The target is the molybdopterin synthase sulfur carrier subunit from the Terrabacteria group.

Target sequence: MATIRIPTPMRRYTNGERLITVTAGTLAAAIADLDRRFPGVRERLLDGEGQLHRFVSVFVGEEDVRLLQGLETPVDEQTEISIIPAMAGGGH

Starting nanobody, numbered sequentially along the chain: QVQLVESGGGLVQAGGSLRLSCTASGYTFPFHVMAWYRQAPGKERELVAAITIFGLTDYADSVKGRFTISRDNTKNTVSLQMDSLKPEDTAVYYCNAQIITVRGLVAEHFWGQGTQVTVSS

Backbone model:
């Protein structure tokens, strides 16, 4: 089981939880497991073509998955996955 | 101290072009996102265009096809080529840059002081 760290703006979609334990394997499998438990989360992370939204950053440990294998990035039981929305709203 | 300095604003007739430039100092690594926002009098600031460190872009619908964002990661410079300008493009244009903090799960924003773009009929 891997751990997904949920940023504050997304916690309304995970029933307020900030740490979610998910299936190990690939990032794609971890996202599918997250969405199965919290329906609607997938659409916050993936676009209509099944790719990560361009302004949502996903890190495996300290590495952006776009520098790795993207959605096919390996995820094991020691892996910490961090979701960071890069285009948080503008304003004061 | 991160500082962003915009240049290239001014007065132009409708149908004309301008190129905005913004250079960042006080940060030695490339920013994860660089962007242009604009704010017209009496309106909320809106995203115009953004570009990630990986070259992925997004544009407001109102500027798509007319504006082009680009960046130079080695100089921490972002540019906005604005073609076919319209009076509704009149606004103060702000440079924005973002640093991702993985431990805190946040993107920290830095803003320039803005440059005026005025498009006359």
């Amino acid at each position: 089981m891997a751990t997904i760290r949920i940023p504050t703006p997304m916690r309304r979609y995970t029933n307020g939880e900030r740490l979610i334990t998910v299936t190990a394997g690939t990032l794609a499998a971890a996202i599918a497991d997250l969405d199965r438990r919290f329906p609607g989360v997938r659409e916050r992370l993936l676009d209509g073509e099944g790719q990560l939204h361009r302004f949502v950053s996903v890190f495996v440990g300290e590495e952006d998955v776009r520098l790795l294998q993207g959605l096919e990035t390996p995820v094991d039981e020691q892996t910490e996955i961090s979701i960071i929305p890069a285009m948080a709203g503008g304003g004061h | 101290q991160v500082q962003l300095v915009e240049s290239g604003g001014g007065l132009v007739q409708a149908g004309g072009s301008l190129r905005l430039s913004c250079t960042a100092s006080g940060y030695t690594f490339p920013f994860h996102v660089m962007a242009w926002y604009r704010q017209a009098p009496g309106k909320e600031r809106e995203l115009v265009a953004a570009i990630t460190i990986f070259g992925l872009t997004d544009y407001a619908d109102s500027v798509k096809g007319r504006f082009t964002i680009s960046r130079d990661n080695t100089k921490n410079t972002v540019s906005l080529q604005m073609d076919s300008l319209k009076p509704e493009d009149t606004a103060v244009y702000y440079c924005n840059a973002q640093i991702i903090t993985v431990r805190g799960l946040v993107a920290e924003h830095f803003w320039g002081q803005g440059t005026q773009v005025t498009v006359s009929s």

All structures and binding outcomes described here are computed, and none comes from an experiment.

## Design 1

The mutations F29S in CDR1 and T57I in CDR2 are predicted to strengthen binding over the starting nanobody. Binder position 29 has no persistent target contact as either residue. Position 57 hydrogen-bonds to target Arg54 through its backbone, which isoleucine does just as threonine did. These contacts do not explain the gain. This design becomes the template.

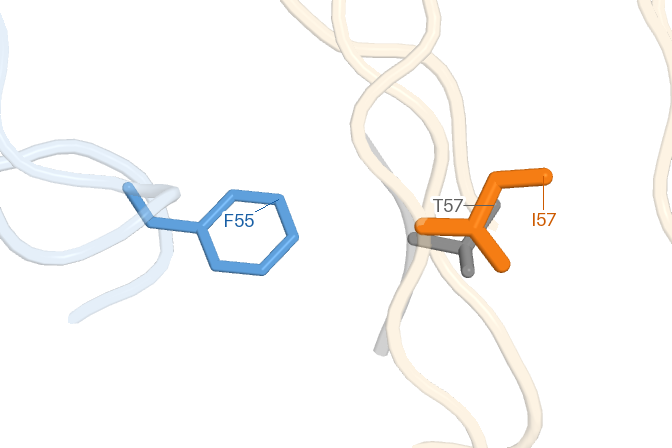
T57I beside target Phe55, with the old side chain in gray, the new one in orange and target residues in blue. Dashes in these pictures mark polar contacts in a single prediction; the text follows the consensus of the predictions, so the two can differ.

## Design 2

With A50G in CDR2, predicted affinity is essentially unchanged. Binder Ala50 rests against target Phe55 and Met87, whereas glycine only grazes Phe55. The alanine methyl group appears to contribute little to this hydrophobic contact. The template is retained.

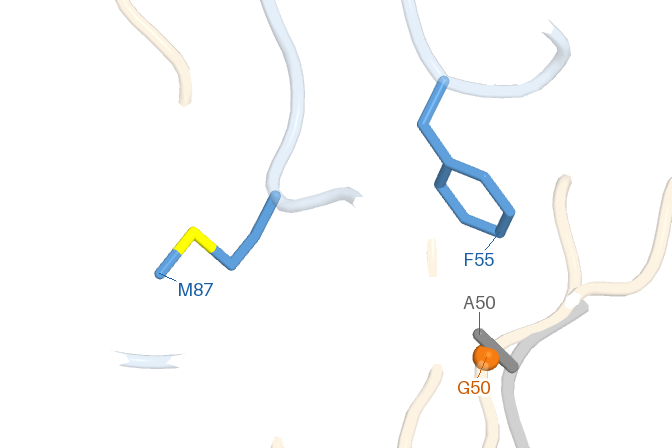
A50G with target Phe55 and Met87.

## Design 3

L56F, also in CDR2, scores level with the template and is not adopted. Leucine and phenylalanine both lie against target Arg54 and Arg66. Either can plausibly cover the nonpolar portions of these arginine side chains, and the aromatic ring brings no evident advantage.

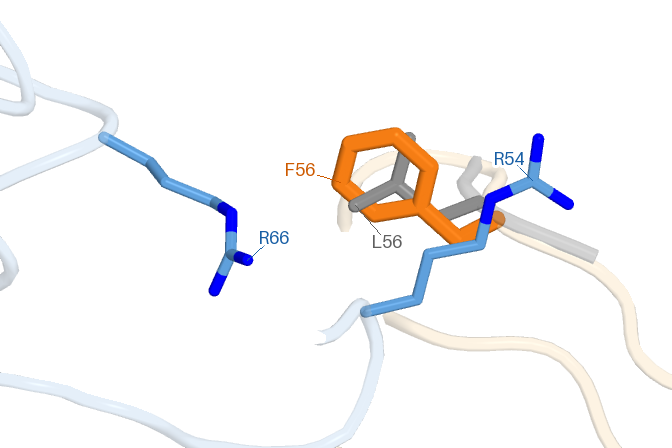
L56F with target Arg54 and Arg66.

## Design 4

Combining Q98F and I100W in CDR3 is expected to reduce affinity sharply. In the template, binder Gln98 hydrogen-bonds to the backbone of target Met87, and binder Ile100 sits against the target strand residues Phe59 and Ile84. The variant cannot be placed reliably on the target. Two large aromatic groups may overcrowd this region, although their effects cannot be separated. Both are discarded.

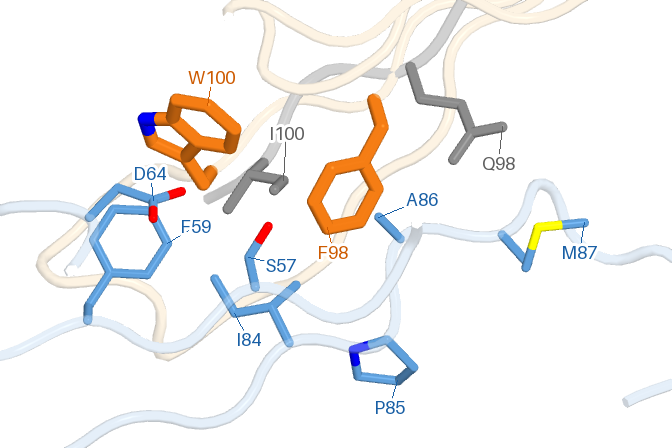
Q98F and I100W with target residues including Phe59, Ile84, Ala86 and Met87.

## Design 5

The CDR3 pair N96S and L105Y scores far below the template and is dropped. Binder Asn96 has no lasting target contact, but binder Leu105 nestles among target Arg5, Pro7, Ser82 and Ile84. No dependable complex is obtained after the change. Tyrosine may fit poorly in the space leucine fills, though an indirect effect of N96S on the loop remains possible.

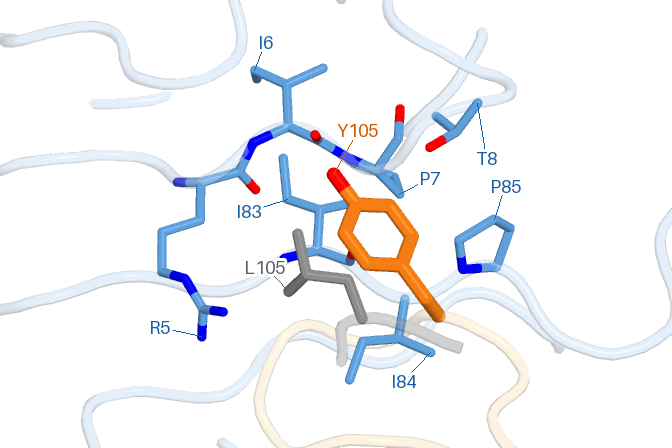
L105Y overlaid on the template pose, with target residues including Arg5, Pro7 and Ile84.

## Design 6

Predicted affinity decreases steeply with R103W in CDR3. Binder Arg103 forms a backbone hydrogen bond to target Arg5, and the variant's binding mode is uncertain. Tryptophan could in principle make the same bond, so that contact alone does not explain the loss. Replacing the flexible, charged side chain may disturb how the loop meets the target. The template keeps arginine.

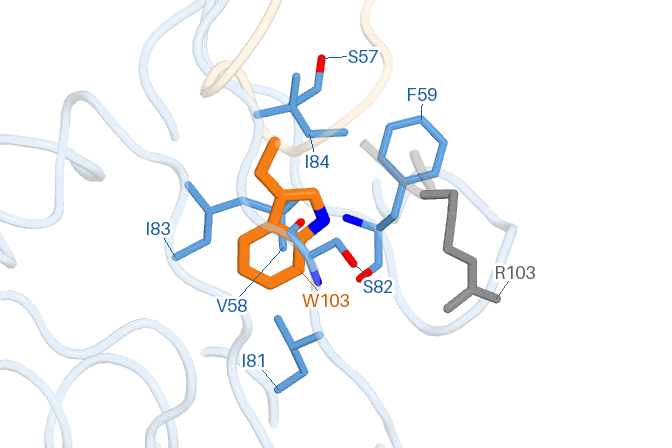
R103W overlaid on the template pose, with target residues including Phe59, Ser82 and Ile84.

## Design 7

Together, L105E and V106L in CDR3 are predicted to weaken binding greatly. Binder Glu105 gives up leucine's contacts with target Arg5, Pro7, Ser82 and Ile84, instead forming a hydrogen bond to target Thr8 and a salt bridge with target Arg11. Binder position 106 trades a marginal contact with target Ile84 for packing against target Pro9.

The backbone hydrogen bonds from binder Val102 and Arg103 to target Arg5 also disappear, as does the contact between binder Val102 and target Ile84. The loop appears to shift, and its new polar interactions evidently do not repay the losses. Neither mutation is kept.

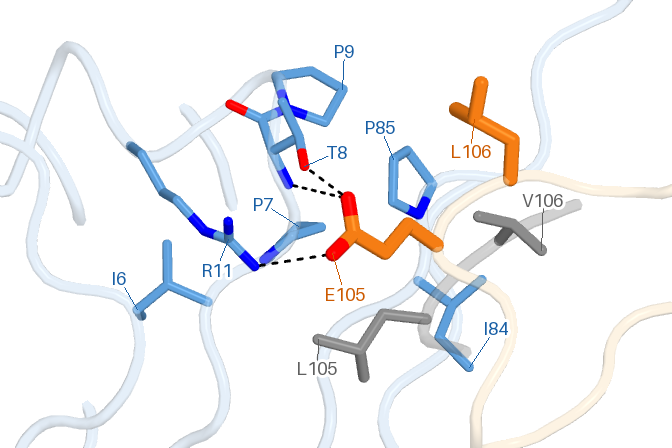
L105E and V106L with target residues including Thr8, Pro9, Arg11 and Ile84.

## Design 8

Q98N with V106P, both in CDR3, scores well below the template, a large drop that rules out the pair. Binder Gln98 had bonded to the backbone of target Met87, while binder Val106 only brushed target Ile84. The variant has no well-defined position on the target. Proline restricts the backbone and removes its amide hydrogen, which could distort the loop, but the shorter asparagine may also contribute.

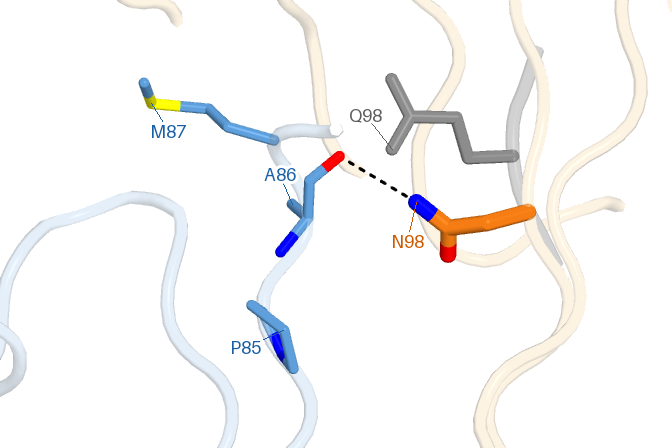
Q98N with target Pro85, Ala86 and Met87.

## Design 9

The single CDR3 mutation L105I is expected to reduce affinity severely. Leucine's fit among target Arg5, Pro7, Ser82 and Ile84 gives way to a complex that cannot be modelled with confidence. Isoleucine has the same size and similar hydrophobicity but branches closer to the backbone. The site therefore seems to select for shape, consistent with the tyrosine and glutamate designs. Leu105 stays in the template.

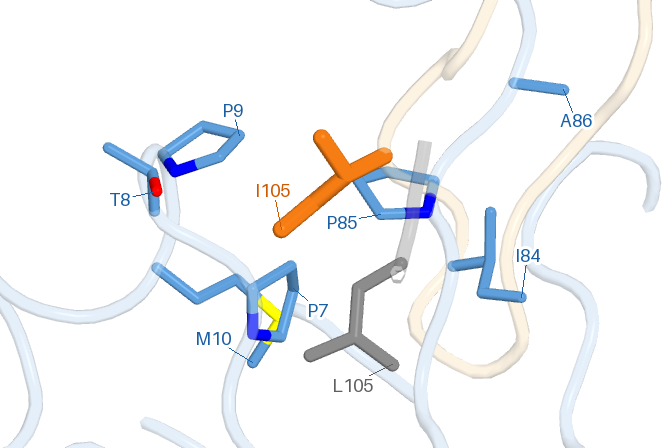
L105I overlaid on the template pose, with target residues including Pro7, Ile84 and Pro85.

## Design 10

When A50P in CDR2 accompanies L105I, predicted affinity again decreases markedly. The template contacts at stake are those of binder Ala50 with target Phe55 and Met87, and of binder Leu105 around target Pro7 and Ile84. No reliable binding mode emerges. Because L105I alone has this effect, the design says little about proline at position 50, and both mutations are set aside.

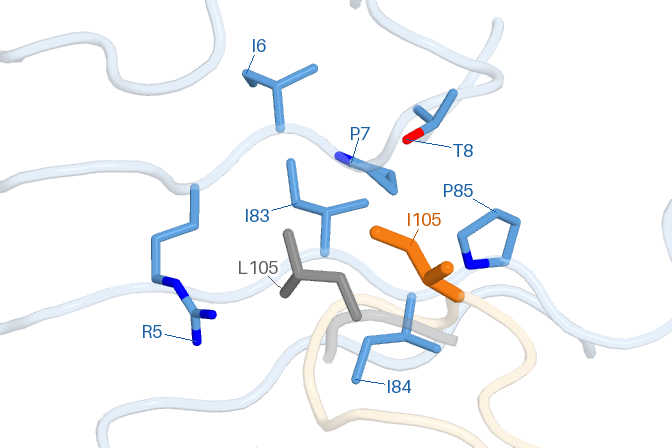
L105I overlaid on the template pose, with target residues including Arg5, Ile6, Pro7 and Ile84.

## Design 11

D58G in CDR2 and G104Q in CDR3 are together expected to enhance affinity. Binder Asp58 lay against target Phe55, whereas glycine makes only faint contact with target Arg54 and Phe55. Binder position 104 has no stable target contact before or after, and binder Val33 loses its packing with target Phe55.

The reduced contacts offer no direct explanation. Removing a carboxylate from beside an aromatic ring may lower the cost of shedding water, or replacing Gly104 may stiffen CDR3. Both mutations enter the template.

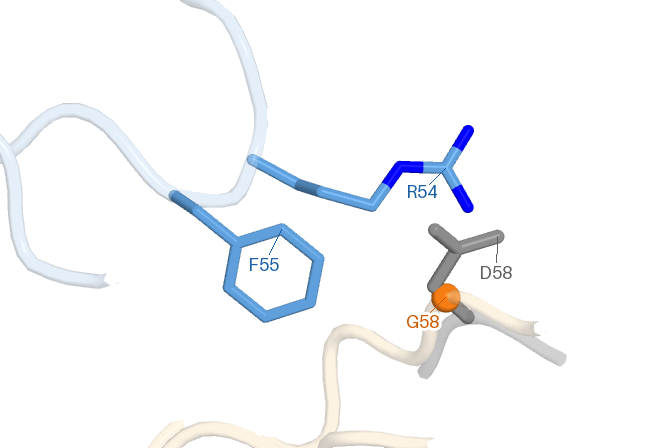
D58G with target Arg54 and Phe55.

## Design 12

V33Y in CDR1 leaves predicted affinity about where it was. Binder Val33 only skims target Ala86 and Met87, while tyrosine reaches target Phe55 and Ala86 and hydrogen-bonds to target Ser57. Elsewhere, binder His109 gains contact with target Ala88, and binder Ala50 loses contact with target Met87. The larger residue is accommodated, but its added interactions yield no net benefit, so the template stands.

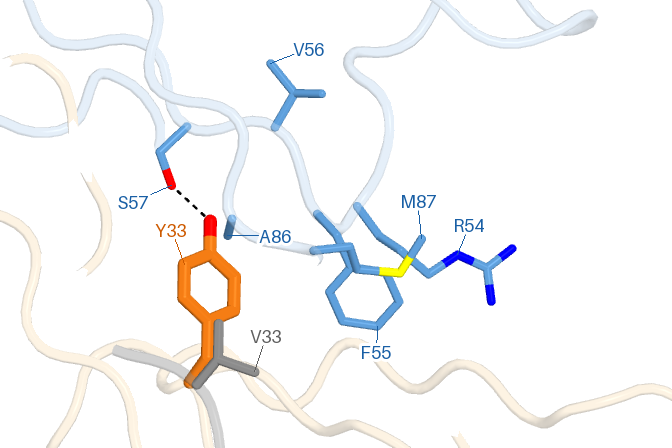
V33Y with target residues including Phe55, Ser57, Ala86 and Met87.

## Design 13

A design carrying T101G and R103I in CDR3 scores far below the template and is abandoned. Binder Thr101 had only a glancing contact with target Ile84, and binder Arg103 supplied a backbone hydrogen bond to target Arg5. The variant's placement is unresolved. As with R103W, a hydrophobic replacement for arginine may unsettle the loop, although added flexibility from glycine could also be responsible.

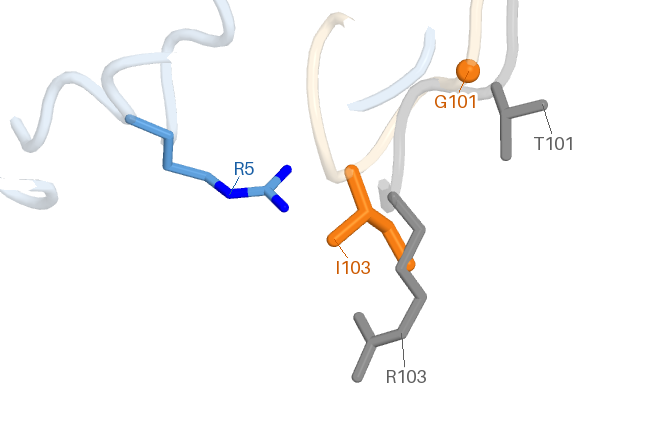
T101G and R103I overlaid on the template pose, with target Arg5.

## Design 14

F54N in CDR2 is predicted to weaken binding substantially. The ring of binder Phe54 covers target Asp64 and the adjoining helix residues Arg66 and Leu67. With asparagine, no convincing complex is found. A small polar amide probably cannot replace the broad surface that the ring presents to the leucine and arginine side chains. The template retains phenylalanine.

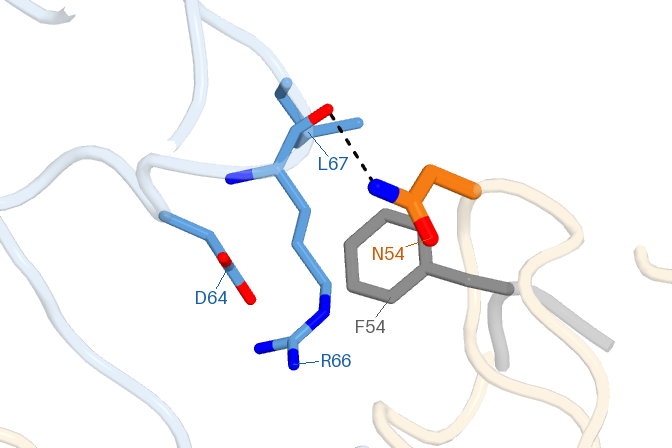
F54N with target Asp64, Arg66 and Leu67.

## Design 15

Predicted affinity decreases with L56D in CDR2 and V106E in CDR3, and neither is carried forward. Binder Asp56 still meets target Arg54 but loses leucine's contact with target Arg66, and it forms no salt bridge with either. Binder position 106 remains at the fringe of target Ile84. Given that phenylalanine is tolerated at position 56, lost nonpolar coverage is a reasonable explanation, though the added charge at 106 may share the cost.

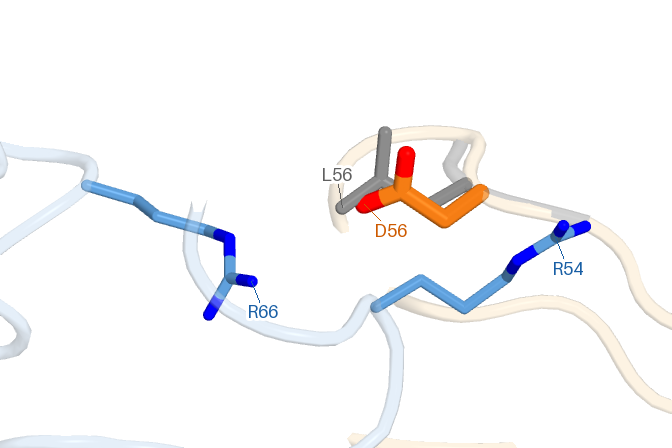
L56D with target Arg54 and Arg66.

## Design 16

F54Y in CDR2, paired with I100T in CDR3, scores below the template. Binder Tyr54 preserves the ring's contacts with target Asp64, Arg66 and Leu67 and adds a hydrogen bond to Asp64. Binder Thr100 still touches target Phe59 and Ile84, but with a smaller, more polar side chain. Poorer hydrophobic packing there may outweigh the new bond, or burying the tyrosine hydroxyl may itself be costly. The template is unchanged.

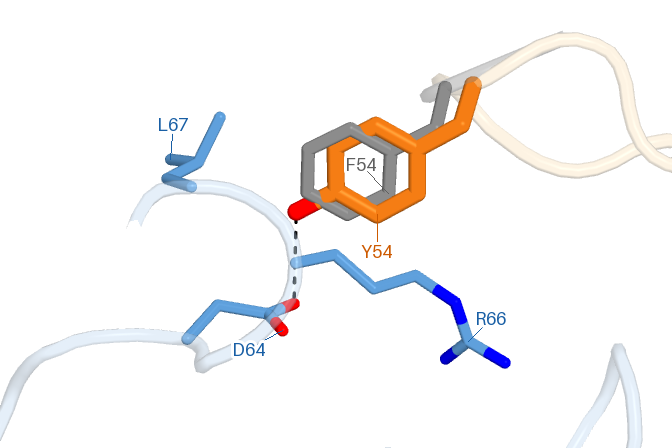
F54Y with target Asp64, Arg66 and Leu67.

## Design 17

The CDR2 mutations A50T and T52S are expected to reduce affinity considerably. Binder Ala50 and Thr52 both adjoin target Phe55, with Ala50 also reaching target Met87, and the variant cannot be positioned with any certainty. Since glycine is tolerated at 50, the branched threonine may be too bulky there. Serine at 52 also removes a methyl group near the target ring, so either change could matter. Neither is retained.

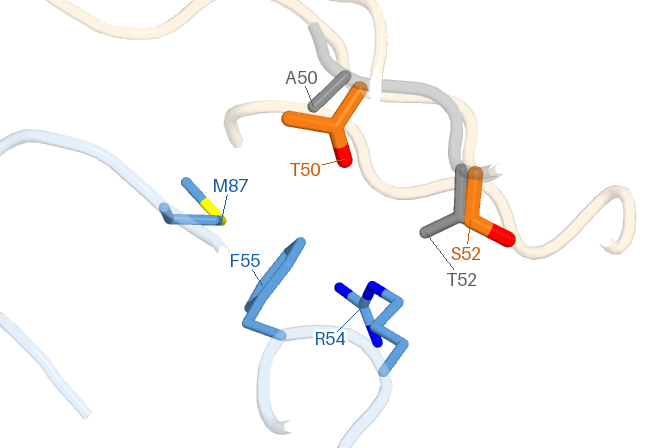
A50T and T52S with target Arg54, Phe55 and Met87.

## Design 18

V106A in CDR3 is predicted to have no appreciable effect on binding. Valine and alanine both make only slight contact with target Ile84, suggesting that this side chain supplies little of the interface. The template keeps valine.

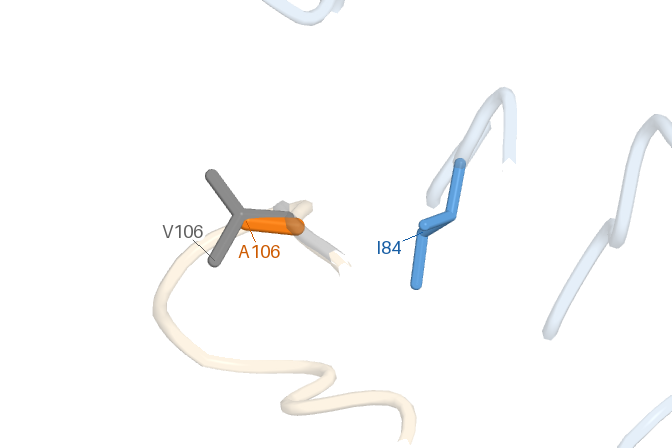
V106A with target Ile84.

## Design 19

With Q98V in CDR3, predicted affinity increases. In the current template, binder Gln98 hydrogen-bonds to the backbone of target Ala86, a residue that valine scarcely reaches. The surrounding contacts rearrange: binder Val33 regains target Phe55, binder Leu105 adds target Ile6, and binder His109 meets target Met87. Meanwhile, binder Val102 loses target Ile84 and binder Ala107 loses target Ala86.

A compact nonpolar residue may let the neighboring side chains settle more favorably, compensating for the missing hydrogen bond. The mutation is adopted.

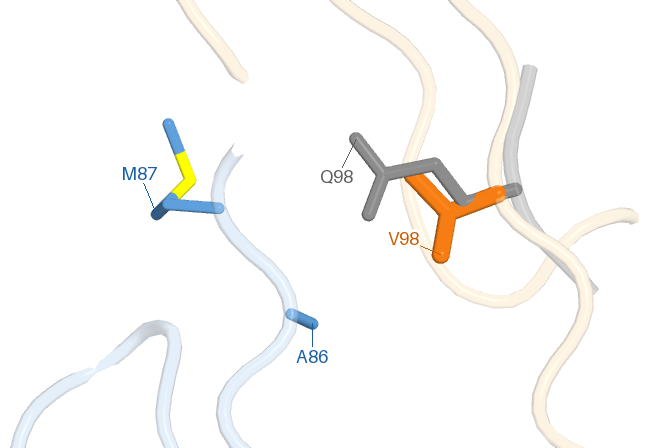
Q98V with target Ala86 and Met87.

## Final design and target preferences

Design 19 is the best overall and carries F29S, T57I, D58G, Q98V and G104Q. It scores far above the starting nanobody, and its interface is modelled with confidence.

Final sequence: QVQLVESGGGLVQAGGSLRLSCTASGYTSPFHVMAWYRQAPGKERELVAAITIFGLIGYADSVKGRFTISRDNTKNTVSLQMDSLKPEDTAVYYCNAVIITVRQLVAEHFWGQGTQVTVSS

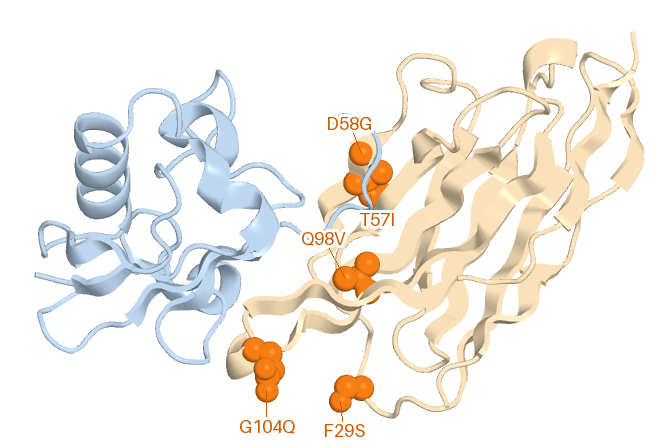
The final complex, with the target in pale blue, the binder in pale orange and side chains that differ from the start as orange spheres.

The predictions favor a largely hydrophobic interface secured by backbone hydrogen bonds. In CDR3, they favor leucine specifically at 105, against target Arg5, Ile6, Pro7, Ser82 and Ile84. Binder Ile100 and Val102 provide nonpolar cover for target Phe59, while the backbones of binder Val102 and Arg103 bond to target Arg5. Arginine is best retained at 103, and valine is preferred to glutamine at 98.

In CDR2, the predictions favor phenylalanine at 54, over target Asp64, Arg66 and Leu67, and leucine or phenylalanine at 56, against target Arg54 and Arg66. Target Phe55 is suited by alanine or glycine at binder position 50, alongside binder Thr52 and Val33, and the backbone of binder Ile57 holds target Arg54. Binder Tyr37, Leu47, His109 and Trp111 complete the interface around target Met87 and Ala88, though none was varied.

The clearest changes to avoid are isoleucine at 105, tryptophan at 103 and asparagine at 54. Paired mutations also argue, less directly, against aromatic bulk at 98 and 100 together, branching at 50, and acidic residues at 56 or 105. An added hydrogen bond or salt bridge does not raise predicted affinity in the designs that introduce one through a new side chain, so the predictions favor preserving close nonpolar fit and the backbone bonds to target Arg5.